# Mutating a nanobody against a thioredoxin-like fold protein

The target was a thioredoxin-like fold domain-containing protein from Bacteroidota, possibly a single domain of it.

Target sequence: MIILTFLIIQCKQSREENNSISKNLSIKKNILEQQKKSIRGKKIKSLSDILEDSLKTSNKTIFLYNGFDCGTCIDVGYEISKKIDSLNKSKKVYIISTSANIGRDQLKNSYIDYVYNDEKDLIRKELKFIYTPVFLRLDIEGSIKNVFFPNYNRDFKAEENFILKCVSK

Starting nanobody, numbered sequentially along the chain: QVKLEESGGGLVQAGGSLRLSCAASGRTSIITKMGWFRQTPGKERELVAAITLSDGITHYADSVKGRFTISRDNAKSTVYLQMNSLKPEDTAVYYCAALDWPNDPLYWGPGTQVTVSS

Predicted complex (target, then binder):
Amino acid sequence: MIILTFLIIQCKQSREENNSISKNLSIKKNILEQQKKSIRGKKIKSLSDILEDSLKTSNKTIFLYNGFDCGTCIDVGYEISKKIDSLNKSKKVYIISTSANIGRDQLKNSYIDYVYNDEKDLIRKELKFIYTPVFLRLDIEGSIKNVFFPNYNRDFKAEENFILKCVSK
Amino acid sequence: QVKLEESGGGLVQAGGSLRLSCAASGRTSIITKMGWFRQTPGKERELVAAITLSDGITHYADSVKGRFTISRDNAKSTVYLQMNSLKPEDTAVYYCAALDWPNDPLYWGPGTQVTVSS
Repeated sequence: MIILTFLIIQCKQSREENNSISKNLSIKKNILEQQKKSIRGKKIKSLSDILEDSLKTSNKTIFLYNGFDCGTCIDVGYEISKKIDSLNKSKKVYIISTSANIGRDQLKNSYIDYVYNDEKDLIRKELKFIYTPVFLRLDIEGSIKNVFFPNYNRDFKAEENFILKCVSK
Repeated sequence: QVKLEESGGGLVQAGGSLRLSCAASGRTSIITKMGWFRQTPGKERELVAAITLSDGITHYADSVKGRFTISRDNAKSTVYLQMNSLKPEDTAVYYCAALDWPNDPLYWGPGTQVTVSS
């Protein structure tokens, strides 16, 4: 009797936790989709100053993150960035951190290219503090055309679709 | 807590060589990766060479490939950067960095100046 009562309580608690987690994930997904829509078509005024070259905004992709973001999500972003540049056989992705301590993530991911610092957090401020880490694919005029959020719970089809949009044809 | 100390910096003529050393001490930990960064005024630190301590796999910036070699001596808790065919654009402060386990805390050395005269 006591053992069966414990099993019933544990099963009920586990089911309630799973339901709550599922609802929270659905709410976050809706928020992220609304953020994508709100920034699509915008230009990022501060970007050329941060990259020190306005040519780096045309037909390029930005990976923007903060050092306090989900660590695994940052690592996925670095992996995707390297894959885009490898498939494109040229520099396509510029990585920007909004935190001062860039070296940890760079060393962890063996990322050899330069990582830029938006120390005043200007990009997120312009984009109404969009969630990070985030990819922002820019068209030839520097306007945001696609937005992608790397996640530890990987959707490899969605990742591949985004990567292909970033690679030149 | 890990403490890193670089040595071997200095002034050298273009085409010359230097060997930097980075000794890790105070370890109660498992350092997983080490690397060398360099920094010029007004820029962020640039990773130029990295090594994974468990398997010895290395990575190099394109600007130093074929000229710089990172290596390790795990018994001495030390990594080295052999810098050959030095150019004036290699002039920078060189920082050793280490990732510890768990949770990937990053430790920095105080830096050593490398100056390459033409």

Nothing was measured in the laboratory, so every structure and binding effect here is a model's prediction.

## Round 1: L106F

The starting design was the first template, the running best against which mutations were compared. Its L106, in CDR3, rested against G103 and R104 of a target helix. L106F was predicted to bind much worse and was dropped. The model could not place the variant reliably, so perhaps this version of the loop could not accommodate a rigid ring.

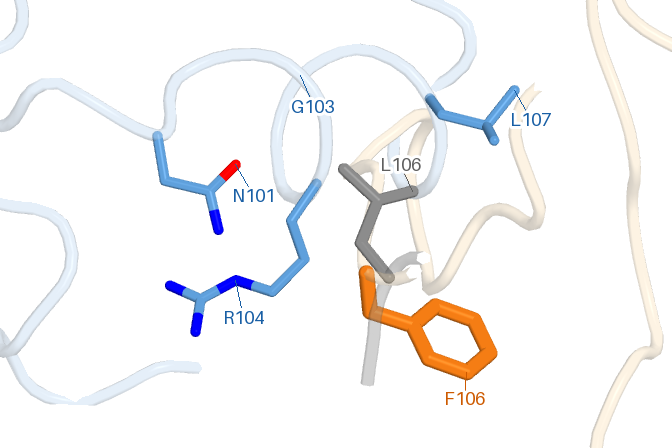
Binder L106F, overlaid on the template's pose near target G103, R104 and L107, with the old side chain gray, the new one orange and target residues blue. These views use one predicted model apiece and draw its polar contacts as dashes; only those that persist from model to model count as bonds in the text.

## Round 2: G35M, D104E and L106I

Binder G35, in CDR1, grazed target L107. In CDR3, D104 formed a salt bridge with target K108, and L106 lay against target G103 and R104. The combination was strongly disfavored by the calculation and discarded. No dependable complex emerged, and the added bulk, longer acid and altered branching could each have been responsible.

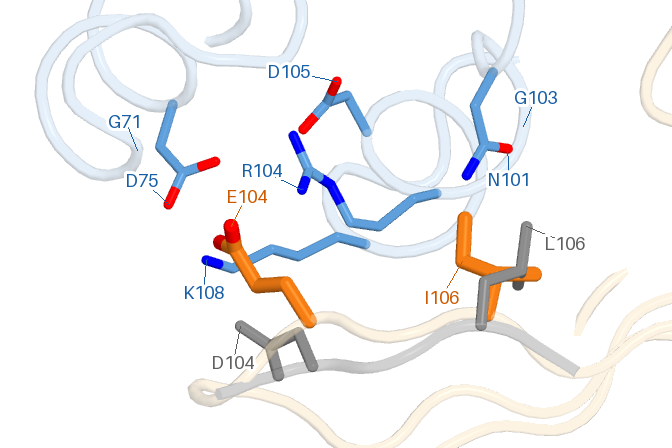
Binder D104E and L106I, overlaid on the template's pose near target G103, R104 and K108.

## Round 3: L99M

Binder L99, in CDR3, nestled against target R104, L107 and K108. Methionine ranked far lower, so leucine stayed. The variant's placement was uncertain. Both side chains are hydrophobic, which suggests that leucine's compact, branched shape mattered here.

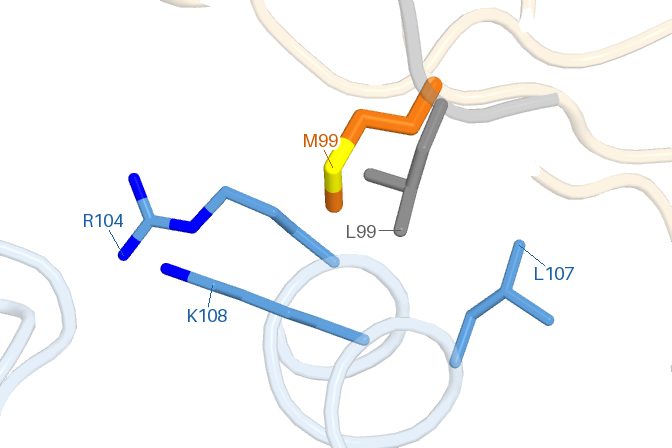
Binder L99M, overlaid on the template's pose beside target R104, L107 and K108.

## Round 4: G35M

This round isolated the mutation at binder G35, which made only glancing contact with target L107. It was expected to hurt binding badly and was rejected. The model found no convincing arrangement, possibly because there was no room for a long side chain. G35M alone could therefore have accounted for round 2, leaving the other mutations there unjudged.

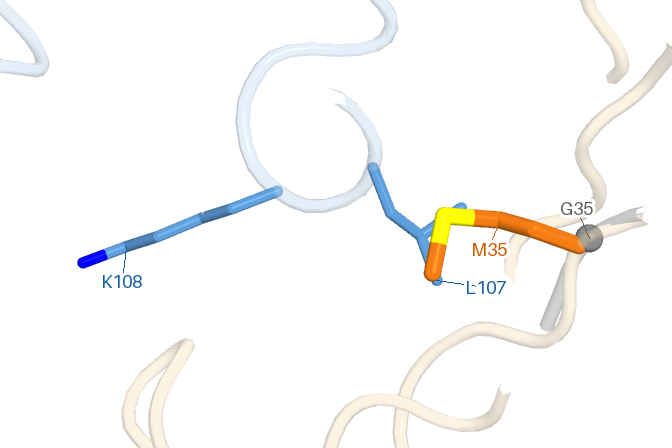
Binder G35M, overlaid on the template's pose near target L107 and K108.

## Round 5: I57V

Binder I57, in CDR2, had no lasting contact with the target. I57V ranked about level with the template and was not adopted. Valine also stayed clear of the target, so removing one carbon probably changed little at the interface.

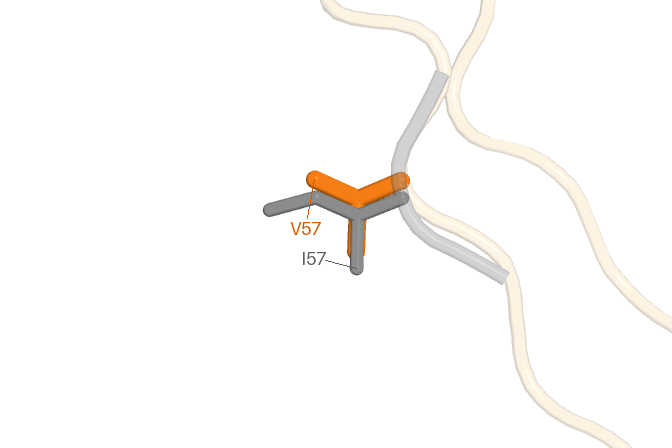
Binder I57V, with no target residue close enough to be drawn.

## Round 6: L106D

Binder L106, lying against target G103 and R104, was replaced with aspartate. The variant was far inferior by the score and was set aside. It had no trustworthy bound structure. An acid near an arginine can look attractive, but losing nonpolar surface and stripping water from a charge may have cost more than any pairing could repay.

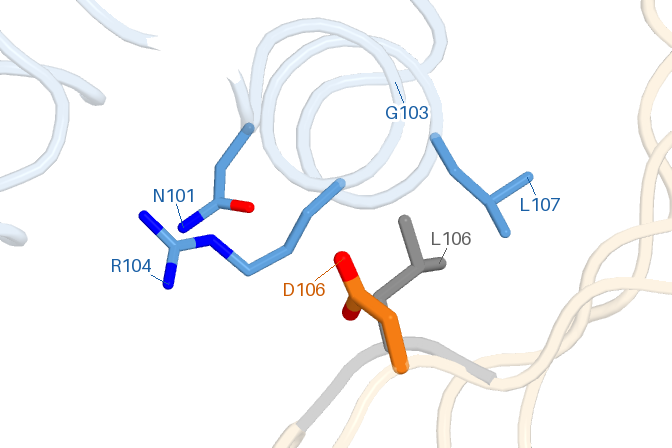
Binder L106D near target G103, R104 and L107.

## Round 7: I30E, W101D and L106F

Neither I30 in CDR1 nor W101 in CDR3 touched the target consistently, while binder L106 met target G103 and R104. Together the mutations were predicted to bind better, and all three entered the template.

Binder F106 kept leucine's contacts and also reached target L107, but E30 and D101 made no persistent contact. Framework D62 gained packing and a backbone hydrogen bond with target D113. Meanwhile, binder H59 lost its packing against target I112, L99 against target L107, and D104 against target K108.

Since L106F alone had ranked far lower, its effect apparently depended on one or both companions. Removing the bulky tryptophan may have let CDR3 settle differently, though no single mutation could be credited.

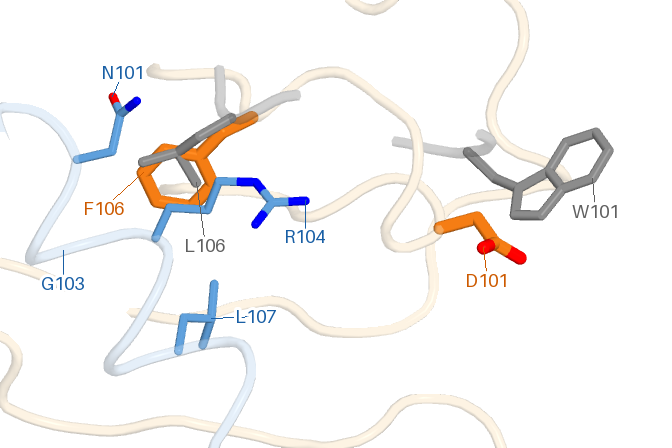
Binder L106F and W101D, with target G103, R104 and L107.

## Round 8: F106H

The template's F106 covered target G103, R104 and L107. Histidine there was heavily disfavored, and phenylalanine remained. The model could not settle on a binding position. A smaller, more polar ring was probably a poor match for target L107 and the hydrocarbon stem of target R104.

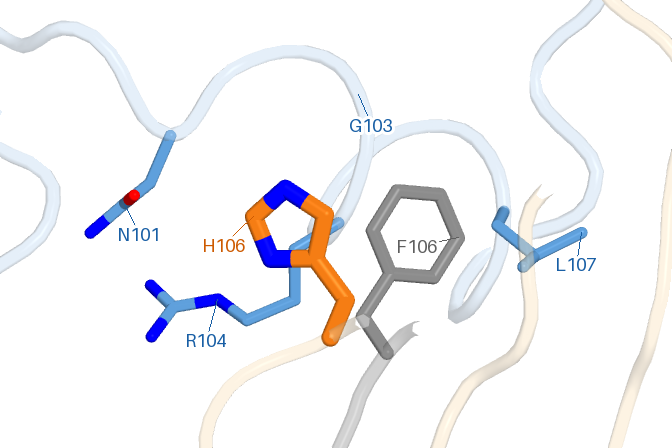
Binder F106H near target G103, R104 and L107.

## Round 9: K33H, G35D and L99G

Binder K33, in CDR1, lay along target L107 and K108 and hydrogen-bonded to target S110 and the K108 backbone. Binder G35 brushed target L107, and L99 leaned on target K108. This set ranked far lower and was not kept. With no reliable complex to inspect, the loss of lysine's reach, a charge beside a leucine and a cavity at 99 were all plausible causes.

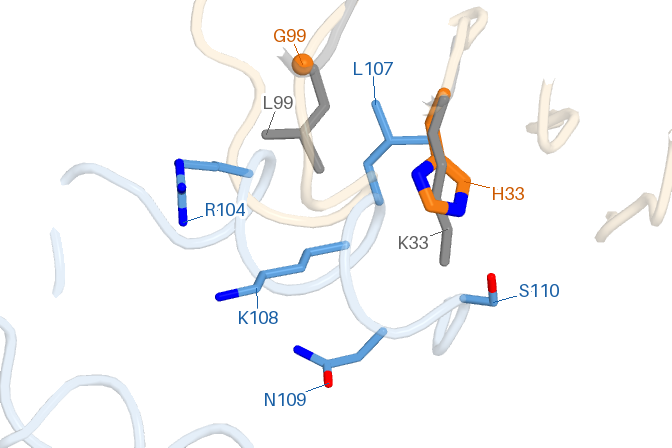
Binder K33H and L99G, overlaid on the template's pose near target L107, K108 and S110.

## Round 10: F106Y

This mutation added a hydroxyl to binder F106, the ring against target G103, R104 and L107. The calculation showed no clear preference, so the template was unchanged.

Tyrosine still contacted target G103 and R104 and added a hydrogen bond to the R104 backbone. However, it lost target L107, and framework E44 lost its packing against target N117. The gains and losses may have roughly cancelled.

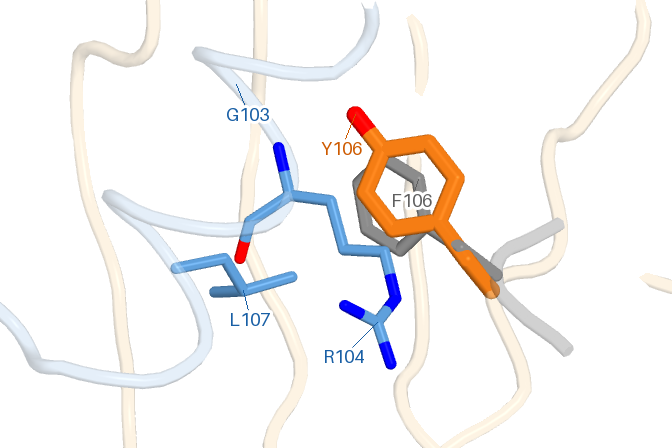
Binder F106Y with target G103, R104 and L107.

## Round 11: M34I, P102S and F106L

Binder M34, in CDR1, only skimmed target L107. P102, in CDR3, made a backbone hydrogen bond with target R104, and F106 lay over target G103, R104 and L107. The variant was predicted to bind far worse and was discarded. Its docking was unresolved. Losing proline may have loosened the loop, or leucine may no longer have suited it, and an effect of M34I could not be excluded.

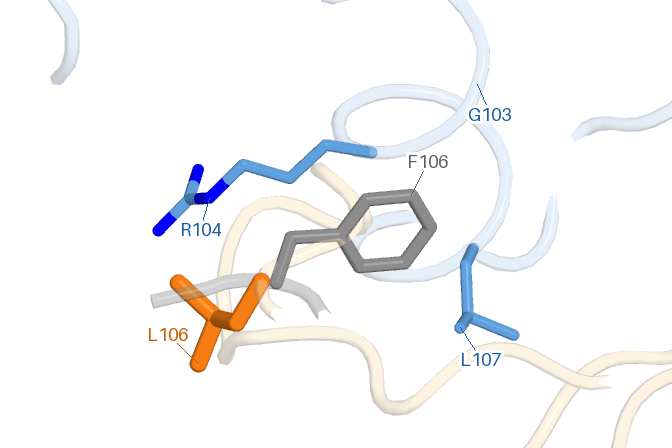
Binder F106L, overlaid on the template's pose near target G103, R104 and L107.

## Round 12: K33Q

Here binder K33 changed alone, from a lysine that lined target L107 and K108 and hydrogen-bonded to target S110 and the K108 backbone. Glutamine was much inferior by the score, so lysine stayed. No credible complex was predicted. Glutamine can donate hydrogen bonds, but it is shorter and neutral, suggesting that reach, charge or both were needed.

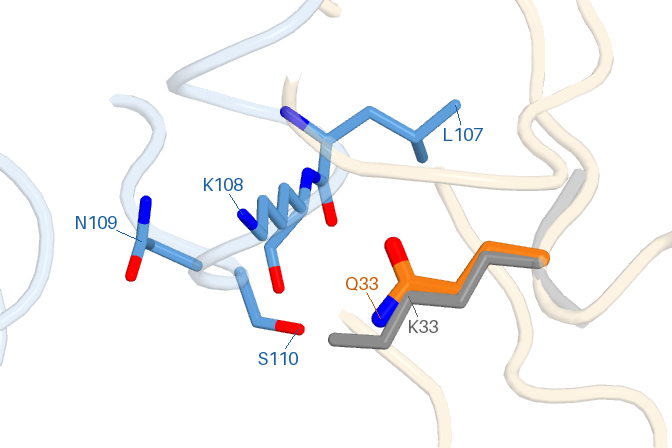
Binder K33Q, overlaid on the template's pose beside target L107, K108 and S110.

## Round 13: L99W

In the template, binder L99 sat against target K108. L99W was expected to hurt greatly and was rejected. The variant could not be positioned with confidence. Tryptophan may have been too large, which, like the methionine result, pointed to a site sensitive to shape.

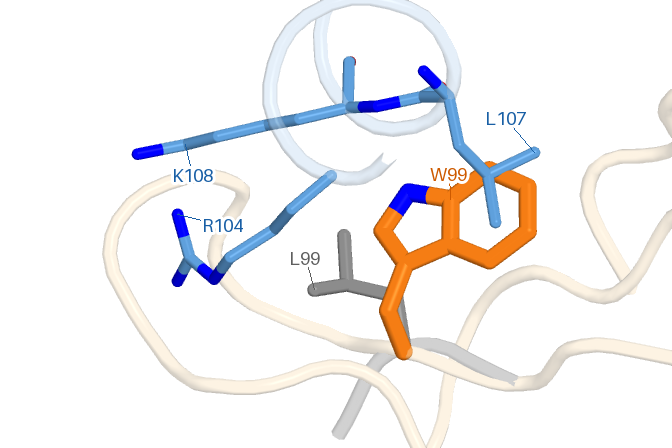
Binder L99W, overlaid on the template's pose near target R104, L107 and K108.

## Round 14: P105L

Binder P105, in CDR3, made no sustained contact with the target. P105L was favored by the calculation and became part of the template.

Leucine made no sustained contact either, but its neighbors changed. Binder D101 gained a salt bridge with target K108 and binder D104 gained one with target R104, while binder F106 drew away from target G103. Proline restricts the backbone, so replacing it probably let the loop present its acids to these basic residues.

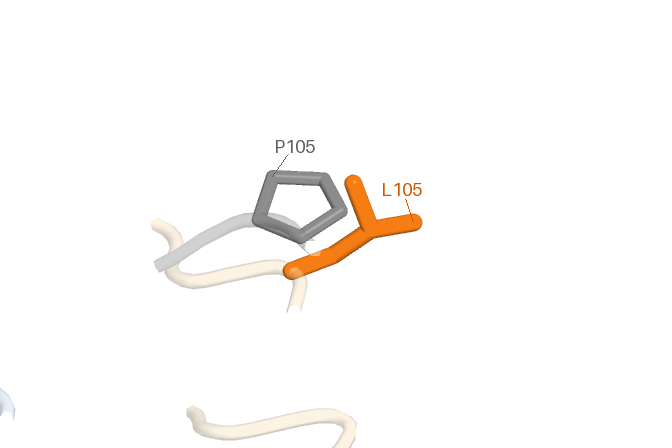
Binder P105L, with no target residue near enough to appear.

## Round 15: K33V, L99Y and D104E

Binder K33 contacted target L107, K108 and S110, L99 rested on target K108, and D104 was paired with target R104. Changing all three ranked far lower, and the template stood. The model gave no dependable structure. Valine could not supply lysine's side-chain hydrogen bonds and tyrosine may have crowded position 99, but these effects could not be separated from that of the longer acid.

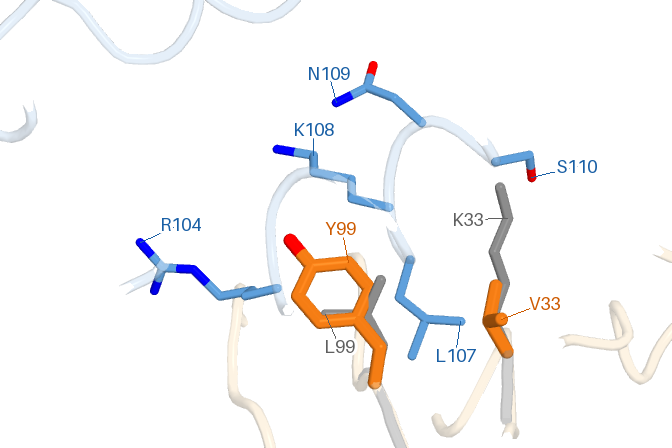
Binder K33V and L99Y, overlaid on the template's pose near target R104, L107, K108 and S110.

## Round 16: D104L

This mutation removed the charge from binder D104, the salt-bridge partner of target R104. It was predicted to bind worse and was not carried forward.

Leucine only brushed target K108. Binder F106 regained target G103, and binder E44 was no longer close to the like-charged target E119. These changes apparently did not make up for the missing salt bridge.

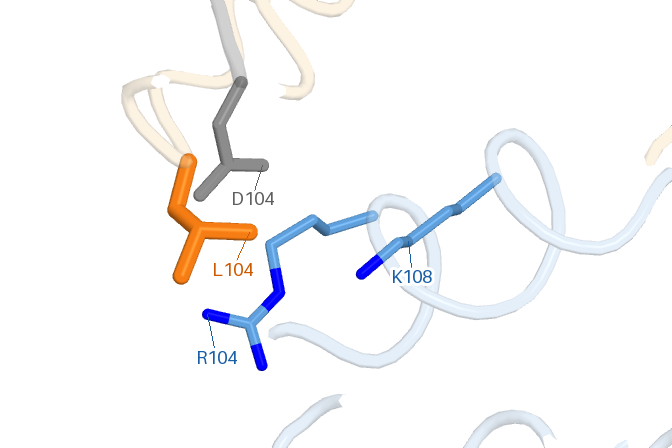
Binder D104L near target R104 and K108.

## Round 17: K33R, A50V and D101N

Binder K33 ran along target L107 and K108, hydrogen-bonding to target S110 and the K108 backbone. A50, in CDR2, lightly touched target L107, and binder D101 formed a salt bridge with target K108. The combination was far inferior by the score and was dropped.

Arginine kept the hydrogen bonds and added one to the target L107 backbone, but lost packing against target K108. Binder V50 pressed against target L107, and F106 regained target G103. Binder N101, now neutral, only grazed target K108. The lost salt bridge was a plausible cause, although the extra bulk at 33 and 50 may also have contributed.

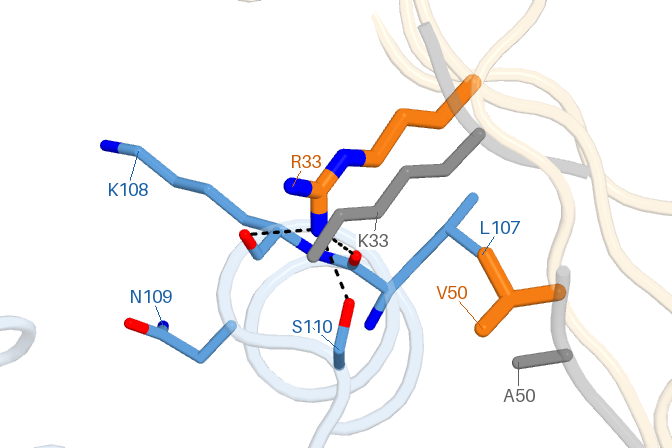
Binder K33R and A50V with target L107, K108 and S110.

## The final design and what the target wants

The best design was the template from round 14, carrying I30E, W101D, P105L and L106F. It was predicted to bind far better than the starting nanobody, with a confidently modelled interface.

Final sequence: QVKLEESGGGLVQAGGSLRLSCAASGRTSEITKMGWFRQTPGKERELVAAITLSDGITHYADSVKGRFTISRDNAKSTVYLQMNSLKPEDTAVYYCAALDDPNDLFYWGPGTQVTVSS

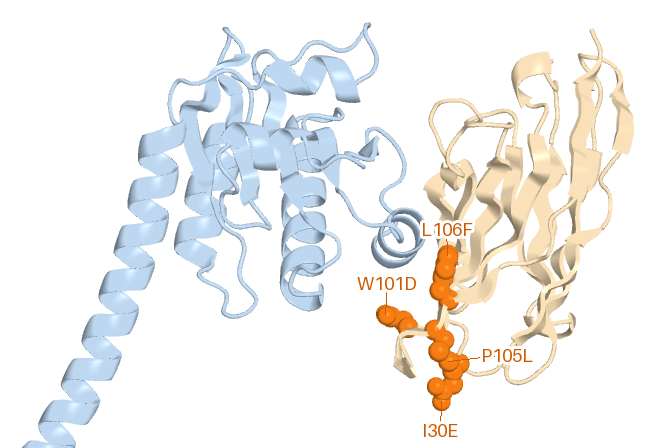
The whole final complex, with the target pale blue, the binder pale orange and the side chains that differ from the start as orange spheres.

The predictions favored a binder that gripped the target helix from G103 to N109 with both charge and close packing. On the binder, that meant aspartates at 101 and 104, facing target K108 and R104 respectively, and lysine at 33, hydrogen-bonding to target S110 and the K108 backbone. Leucine at 99 fitted against target K108. Position 106 suited phenylalanine, or about equally tyrosine, although phenylalanine was favored only when introduced with I30E and W101D. Leucine was preferred to proline at 105, probably through its effect on the loop.

Around this core, binder F37 met target G103, L47 met target Q106 and I112, H59 met target S110, and E44 and D62 hydrogen-bonded to target N117 and D113 respectively. These positions were never mutated, so their preferences remained unknown.

The calculations argued against glutamine at binder position 33, methionine in place of G35, methionine or tryptophan at 99, leucine at 104, and aspartate or histidine at 106. They favored keeping the closely fitted residues intact and shaping CDR3 so that its acids could reach the target's arginine and lysine.